# Editing a nanobody against a DUF3791 protein

The target is a DUF3791 domain-containing protein from Bacteroidota: MEREQVGRIRYMVALISEFAKLYGLAPGRAYLYLKRFGGMDYVEEHYEVLHTLSFAEVLSDLSVICQRHGGFLMYDGYAALPRF

The starting binder is a nanobody: EVQLVESGGGLVQPGGSLRLSCAASGFTFSSYVMAWFRQAPGKEREFVAESSNNVLKVYGASVVGRFTMSRDDSKNTVYLQMNSLRAEDTAVYYCAAERDDSYDDDWEYWGQGTLVTVSS

This is the structural model for those sequences.
């Protein structure tokens, strides 16, 4: 019970960090974007499946989910692309 | 004392353009995320755009592709270029600020607003 809760928290922290790195955001801005546009809710609801997938897959899903909820990340007038 | 002062609102025809400005004073501008919100009569306040560091901008779906936010730290000013205006863009537009290290969406400072009316 407590160990599973710690695992969920660690997963969410790591996921927020990877999202921030992907888009060049401060971690707080990444968290607030995900929260504002339904990304955090999606992760919380689907954790059991998502934590078994690669971060690349989950980050792609998060980007799509946030756009469906009305969020758009833009570089100079076009949608932001993942960077590696 | 912190002040955020919006300007540039007015009456414009559908399809027209306006540029809003928000002049900030009383805080270290470079340490703050700046945003635009709007509130139409009888509706809840709506997120429009935010900008930190001027590299990546966030837009709401209702304005993406039509509005462009920019930020000039040397003038402590943010701008909102509004193109292809529609009647549903009619609202009071507010400038807001919060620290760039915040994990809270409680915006610390707000301007008084500038009215944009889009009407034939």
């Amino acid at each position: 019970m407590e160990r599973e809760q710690v695992g969920r928290i660690r997963y969410m922290v790591a996921l927020i960090s990877e999202f921030a790195k992907l888009y060049g955001l401060a971690p707080g801005r990444a968290y607030l974007y995900l929260k504002r546009f339904g990304g955090m809710d999606y992760v919380e609801e689907h954790y059991e499946v998502l934590h078994t997938l690669s971060f690349a897959e989950v980050l792609s899903d998060l980007s799509v989910i946030c756009q469906r909820h009305g969020g758009f990340l833009m570089y100079d007038g076009y949608a932001a692309l993942p960077r590696f | 004392e912190v002040q955020l002062v919006e300007s540039g609102g007015g009456l414009v025809q559908p399809g027209g353009s306006l540029r809003l400005s928000c002049a900030a004073s009383g805080f270290t501008f470079s340490s703050y995320v700046m945003a635009w919100f709007r509130q139409a009569p009888g509706k809840e306040r709506e997120f429009v755009a935010e900008s930190s560091n001027n590299v990546l901008k966030v837009y709401g779906a209702s304005v993406v592709g039509r509005f462009t936010m920019s930020r000039d730290d040397s003038k402590n000013t943010v701008y909102l270029q509004m193109n292809s205006l529609r009647a549903e863009d009619t609202a009071v537009y507010y400038c807001a600020a919060e620290r760039d290290d915040s994990y809270d969406d409680d915006w610390e400072y707000w301007g008084q607003g500038t009215l944009v009316t889009v009407s034939s």

Numbering runs sequentially along each chain, without an antibody scheme. Every structure here is computed, and every effect comes from a model's assessment of the interface rather than a measurement.

The site has a helical part, bearing target R29 and R36, and a strand running from G71 to M74. Binder E50 and E98 form salt bridges on the helical side, with V33, F47 and Y103 packing nearby. Binder K57 and Y59, in CDR2, pair with the strand through backbone hydrogen bonds. Each variant is compared with the template, meaning the best design so far.

## 1. W107Y

Binder W107, in CDR3, grazes target R29 and R36. The predicted consequence of W107Y is preserved binding, and the template stays. Tyrosine keeps only the light touch on R36, so the larger ring probably adds little.

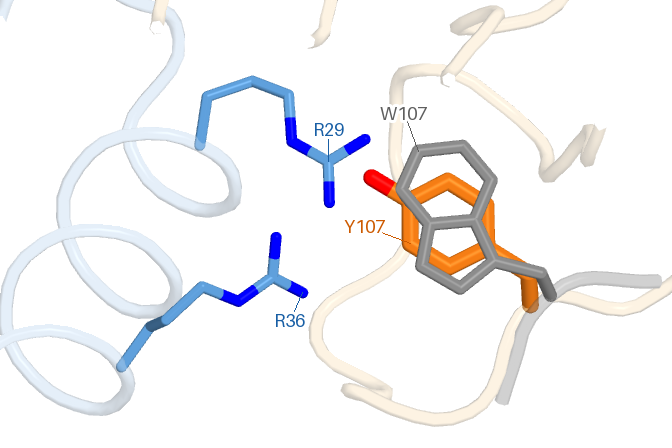
W107Y beside target R29 and R36, with the old side chain gray, the new one orange and target residues blue. Throughout, dashed lines are the polar contacts of just the one model drawn; the text goes by what most predictions agree on, which may be fewer bonds.

## 2. R99Y

Binder R99, also in CDR3, just reaches target R29. Here's what R99Y does: it lowers predicted affinity. Tyrosine finds no stable contact, although binder V58 picks up target L73. Such small shifts don't readily explain the loss; arginine may help organize the loop.

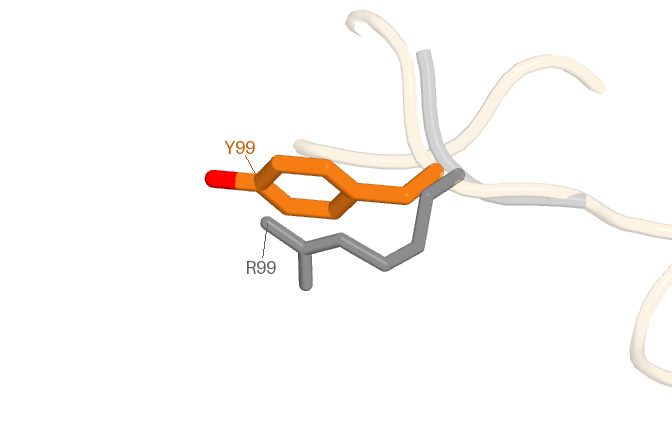
R99Y, with no target residue near enough to draw.

## 3. E50H

Binder E50, in CDR2, forms salt bridges with target R29 and R36. Let's talk about E50H: it badly hurts modelled binding. The binder can no longer be placed with confidence, probably because a mostly neutral histidine cannot balance the arginines as a carboxylate does.

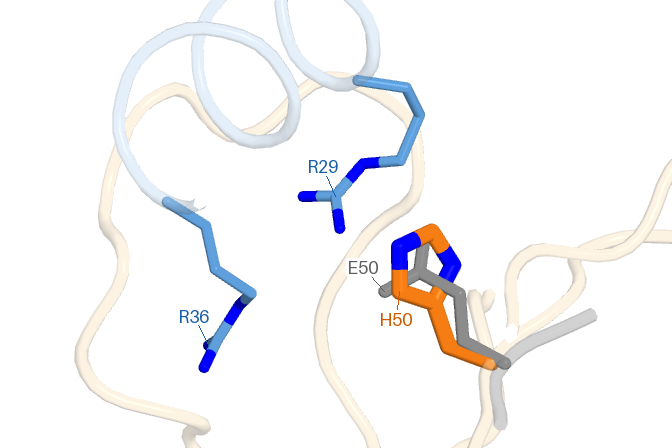
E50H with target R29 and R36.

## 4. Y103G

Binder Y103 lays its CDR3 ring against target P27, G28 and Y31. The consequence of Y103G is weaker predicted binding. Glycine only skims G28, Y31 and L32. Lost packing is the likely cost, perhaps along with a floppier loop.

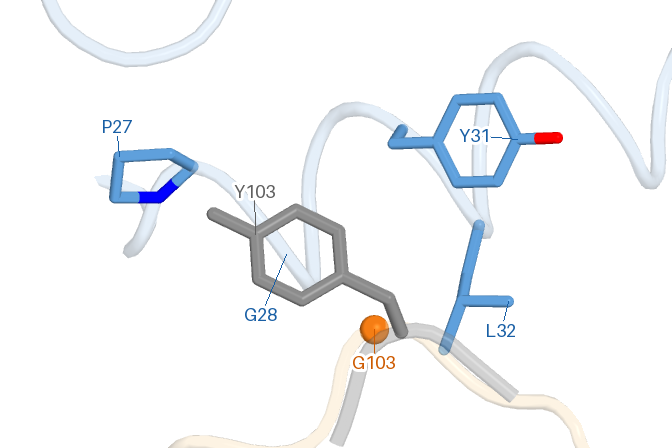
Y103G with target P27, G28, Y31 and L32.

## 5. V58I

Binder V58, in CDR2, rests on target Y33. What V58I does is leave computed affinity about the same, so valine stays. Isoleucine keeps Y33 and also reaches target L73. There seems to be room for the extra carbon, but little reward.

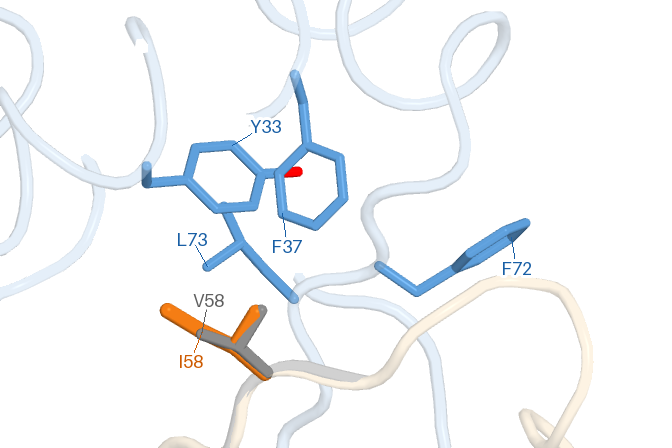
V58I among target Y33, F37, F72 and L73.

## 6. L56I

Binder L56, in CDR2, sits against target L25, L73, M74 and Y75. Take L56I: it helps predicted binding and becomes the template. Isoleucine trades M74 for target Y23 and keeps the rest. Branching closer to the backbone may fit this hydrophobic patch better, or favor the extended conformation that pairs with the target strand.

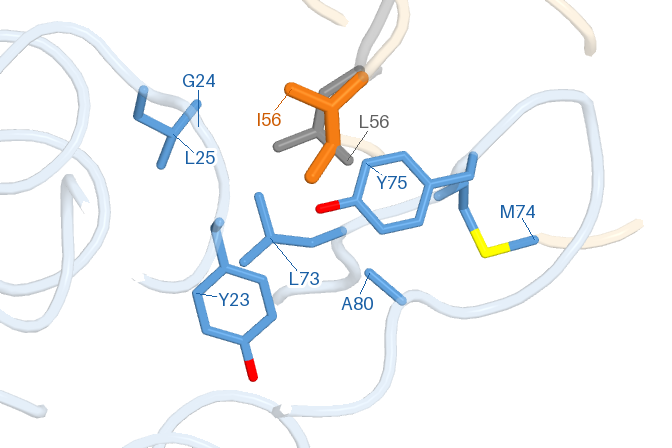
L56I amid target Y23, L25, L73, M74 and Y75.

## 7. N54I

Binder N54, in CDR2, has no persistent partner on the target. The modelled consequence of N54I is weakened binding. Isoleucine brushes target D76, binder N53 gains a hydrogen bond to the target G24 backbone, and binder V58 meets target F37. However, binder I56 loses target Y23 and L73, and binder V64 loses target M74. The loop may shift at the expense of its hydrophobic packing.

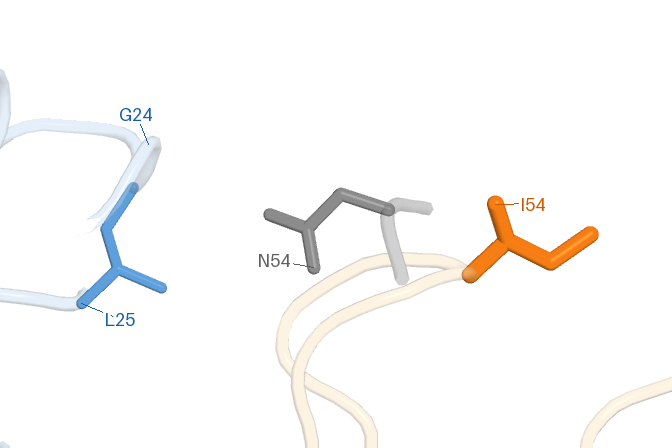
N54I near target G24 and L25.

## 8. V55S

Binder V55, in CDR2, leans on target Y75. Here's what V55S does: it keeps predicted affinity roughly level, and the template stands. Serine makes only glancing contact with target M74, Y75 and D76, suggesting that the valine's packing is dispensable.

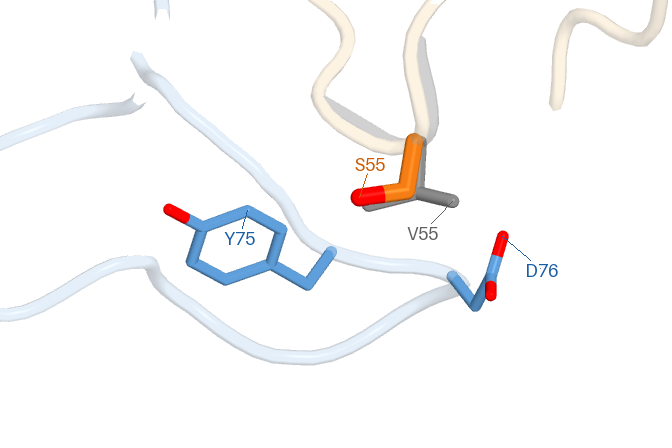
V55S beside target Y75 and D76.

## 9. N54K

Binder N54 still lacks a steady target contact. Let's talk about N54K: it helps modelled binding and joins L56I in the template. Lysine lightly touches target G24 and A26, with no salt bridge to explain the gain. Its flexible, charged side chain may suit this edge better than the branched, hydrophobic isoleucine.

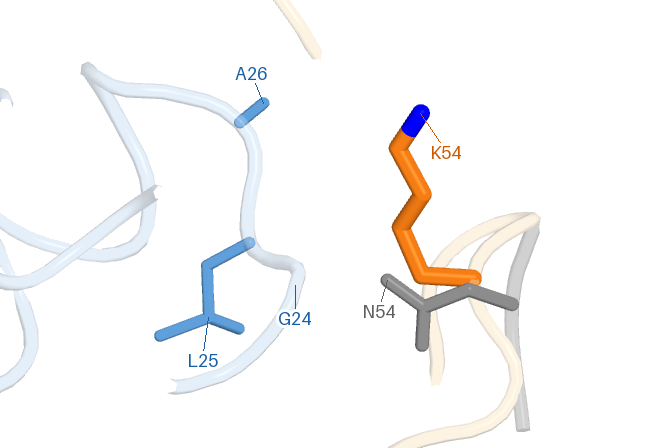
N54K near target G24, L25 and A26.

## 10. R99Q

Binder R99 remains at the fringe of target R29. The consequence of R99Q is weaker computed binding. Glutamine keeps the same faint touch, so contacts offer no explanation. Since tyrosine also loses ground, arginine may be supporting the otherwise acidic CDR3 from within.

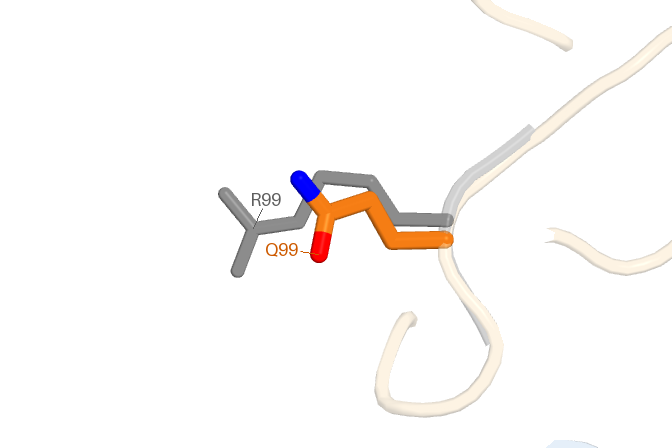
R99Q, with no target residue close enough to show.

## 11. E50K

In this template, binder E50 forms a salt bridge with target R29. What E50K does is lower predicted affinity sharply. No reliable binding arrangement emerges. Lysine would put positive charge among the target's arginines, and together with the histidine result this points to a need for the acid itself.

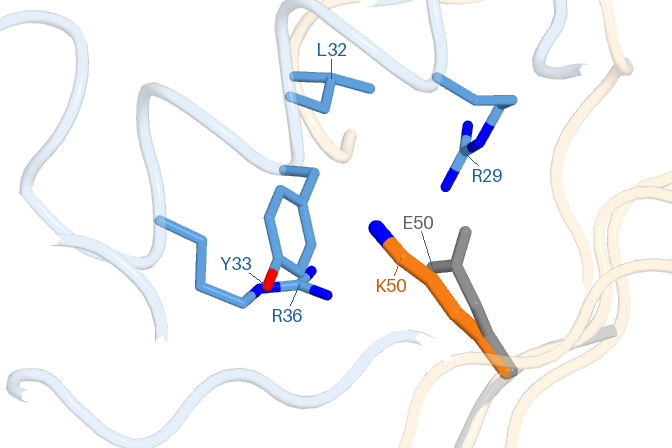
E50K laid onto the earlier design's pose, with target R29, L32, Y33 and R36.

## 12. E98Y

Binder E98 forms its own salt bridge to target R29, from CDR3. Consider E98Y: it severely hurts modelled binding. Tyrosine hardly reaches R29, and binder D105 exchanges its salt bridge with target R36 for packing against L32. An aromatic ring apparently cannot make up for the lost charge pairing.

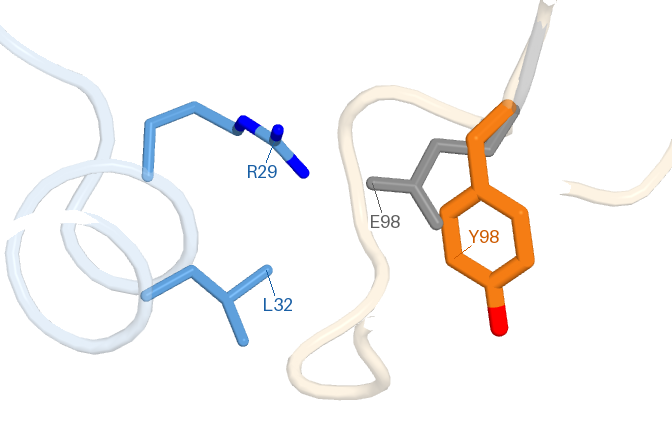
E98Y with target R29 and L32.

## 13. I56V

Binder I56 nestles among target Y23, L25, L73 and Y75. The predicted consequence of I56V is essentially preserved binding, and isoleucine stays. Valine gives up only Y23. That contact therefore seems optional, making the branching shared by valine and isoleucine a likelier reason for the earlier gain over leucine.

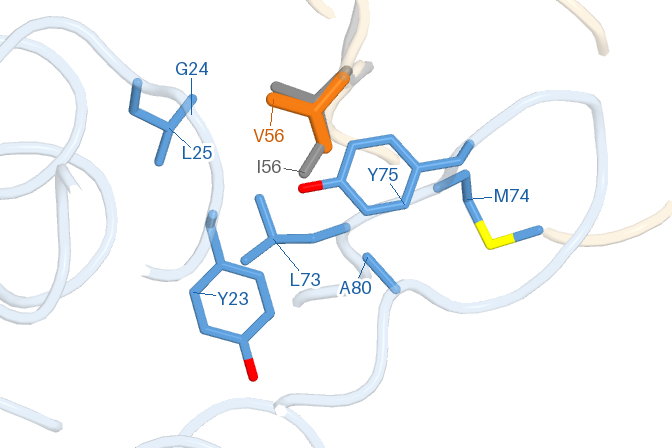
I56V amid target Y23, L25, L73 and Y75.

## 14. I56A

I56A cuts the same binder side chain, in the same hydrophobic patch, down to a methyl group. Here's what that does: it greatly lowers computed affinity. Only the contact with target Y75 survives. Alanine is unbranched and presumably too short to cover target L25 and L73.

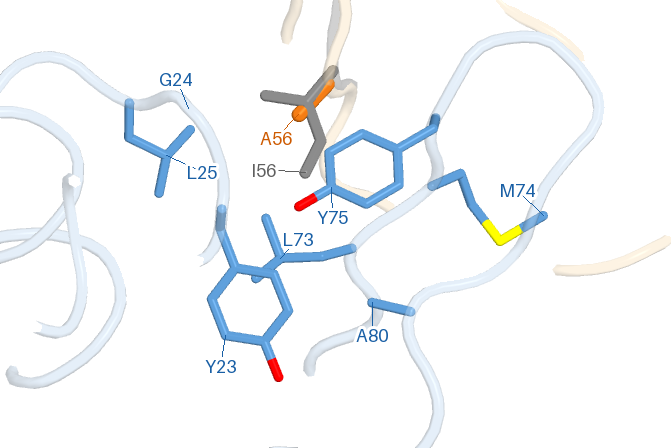
I56A amid target Y23, L25, L73 and Y75.

## 15. S102D

Binder S102, in CDR3, skims target G28, R29 and L32. Let's talk about S102D: it hurts predicted binding badly. Aspartate keeps those light contacts and forms no salt bridge, while binder V55 loses its packing with target Y75. That hardly explains so large a drop; the cost may lie in crowding another charge into an acidic loop.

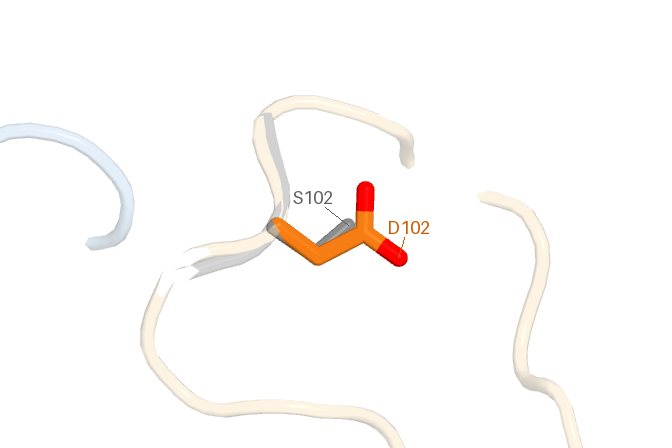
S102D, with no target residue near enough to draw.

## 16. D100N

Binder D100, in CDR3, lightly touches target A26 and R29. The consequence of D100N is much weaker modelled binding. Asparagine keeps both touches, and binder N53 gains a hydrogen bond to the target G24 backbone, so the contacts don't account for it. With shape nearly conserved, the charge probably matters, either by attracting R29 or by holding the loop.

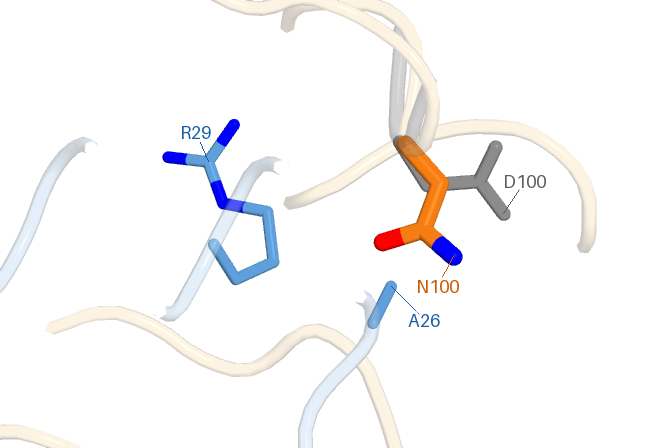
D100N beside target A26 and R29.

## 17. D105E

Binder D105, in CDR3, forms a salt bridge with target R36. Here's what D105E does: it raises predicted affinity, and it enters the template. Glutamate lies against target L32 and K35, giving up the bridge. Its extra methylene plausibly improves packing while keeping negative charge near a basic surface.

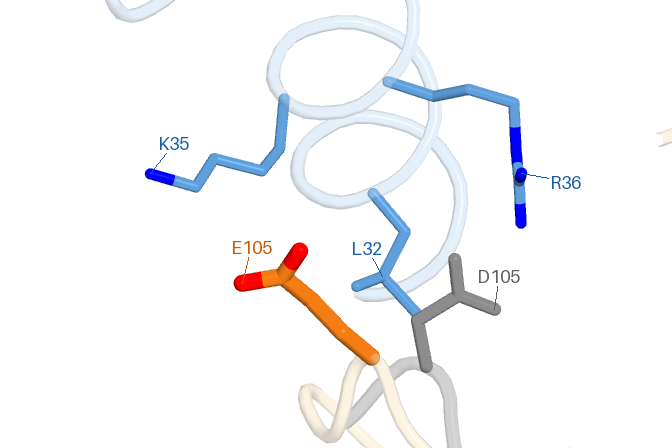
D105E with target L32, K35 and R36.

## 18. V33P

Binder V33, in CDR1, presses against target R29. Take V33P: it hurts computed binding. Proline still meets R29, binder E98 adds packing there, and binder N53 gains a hydrogen bond to the target G24 backbone. With no contact lost, the likelier cause is the binder's own backbone, which proline constrains and deprives of an amide hydrogen.

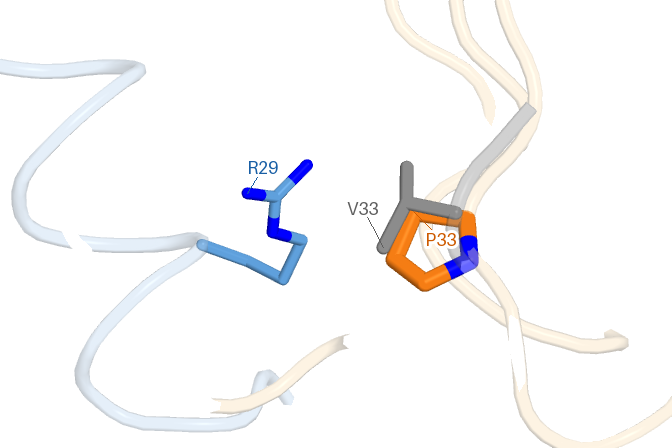
V33P against target R29.

## 19. D104I

Binder D104, in CDR3, grazes target L32. The predicted consequence of D104I is much the same binding, so the template stands. Isoleucine also only grazes L32. Binder V58 gains target F37, while binder E105 trades packing against target K35 for a salt bridge with R36. This particular acid appears to contribute little.

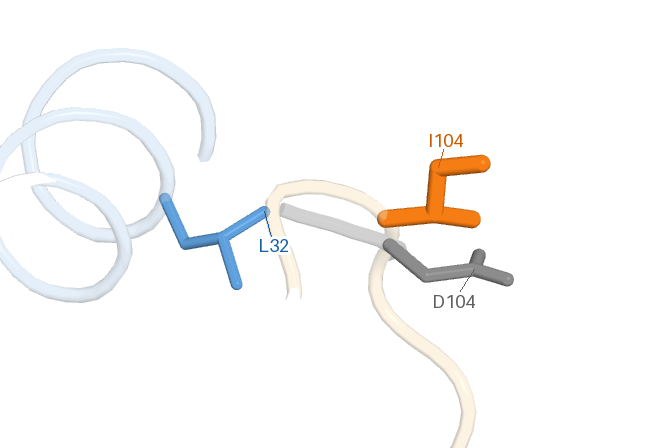
D104I beside target L32.

## The final design and what the target wants

The best design carries N54K, L56I and D105E: EVQLVESGGGLVQPGGSLRLSCAASGFTFSSYVMAWFRQAPGKEREFVAESSNKVIKVYGASVVGRFTMSRDDSKNTVYLQMNSLRAEDTAVYYCAAERDDSYDEDWEYWGQGTLVTVSS

It is predicted to bind far better than the starting nanobody, and its interface is modelled with confidence.

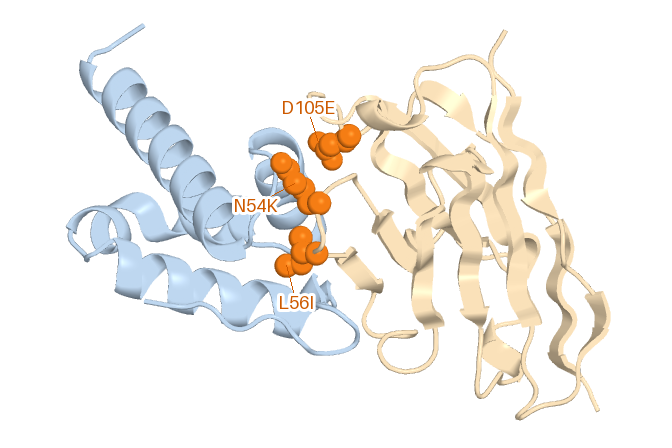
The whole final complex, with the target pale blue, the binder pale orange and the side chains changed by N54K, L56I and D105E as orange spheres.

On the helical side, the predictions favor well-placed acids around target R29: binder E50 and E98 for salt bridges, and D100 nearby. They prefer glutamate to aspartate at binder 105, against target L32 and K35. Placement counts for more than net charge, since adding an acid at binder 102 is very costly and removing one at 104 is neutral.

On the strand side, they favor isoleucine or valine at binder 56, covering target L25, L73 and Y75, and lysine at binder 54. The backbone pairing through binder K57, Y59 and A61 and the framework packing of F47 and V64 are present in both the starting and final designs, though no edit tests them. Binder positions 55, 58 and 107 tolerate the replacements tried.

The predictions argue against removing the acids near target R29, shrinking binder 56 to alanine, stripping the ring from binder Y103, or putting isoleucine at 54 or proline at 33. They also favor keeping binder R99 and S102, which, like D100, are sensitive to change despite scarcely touching the target.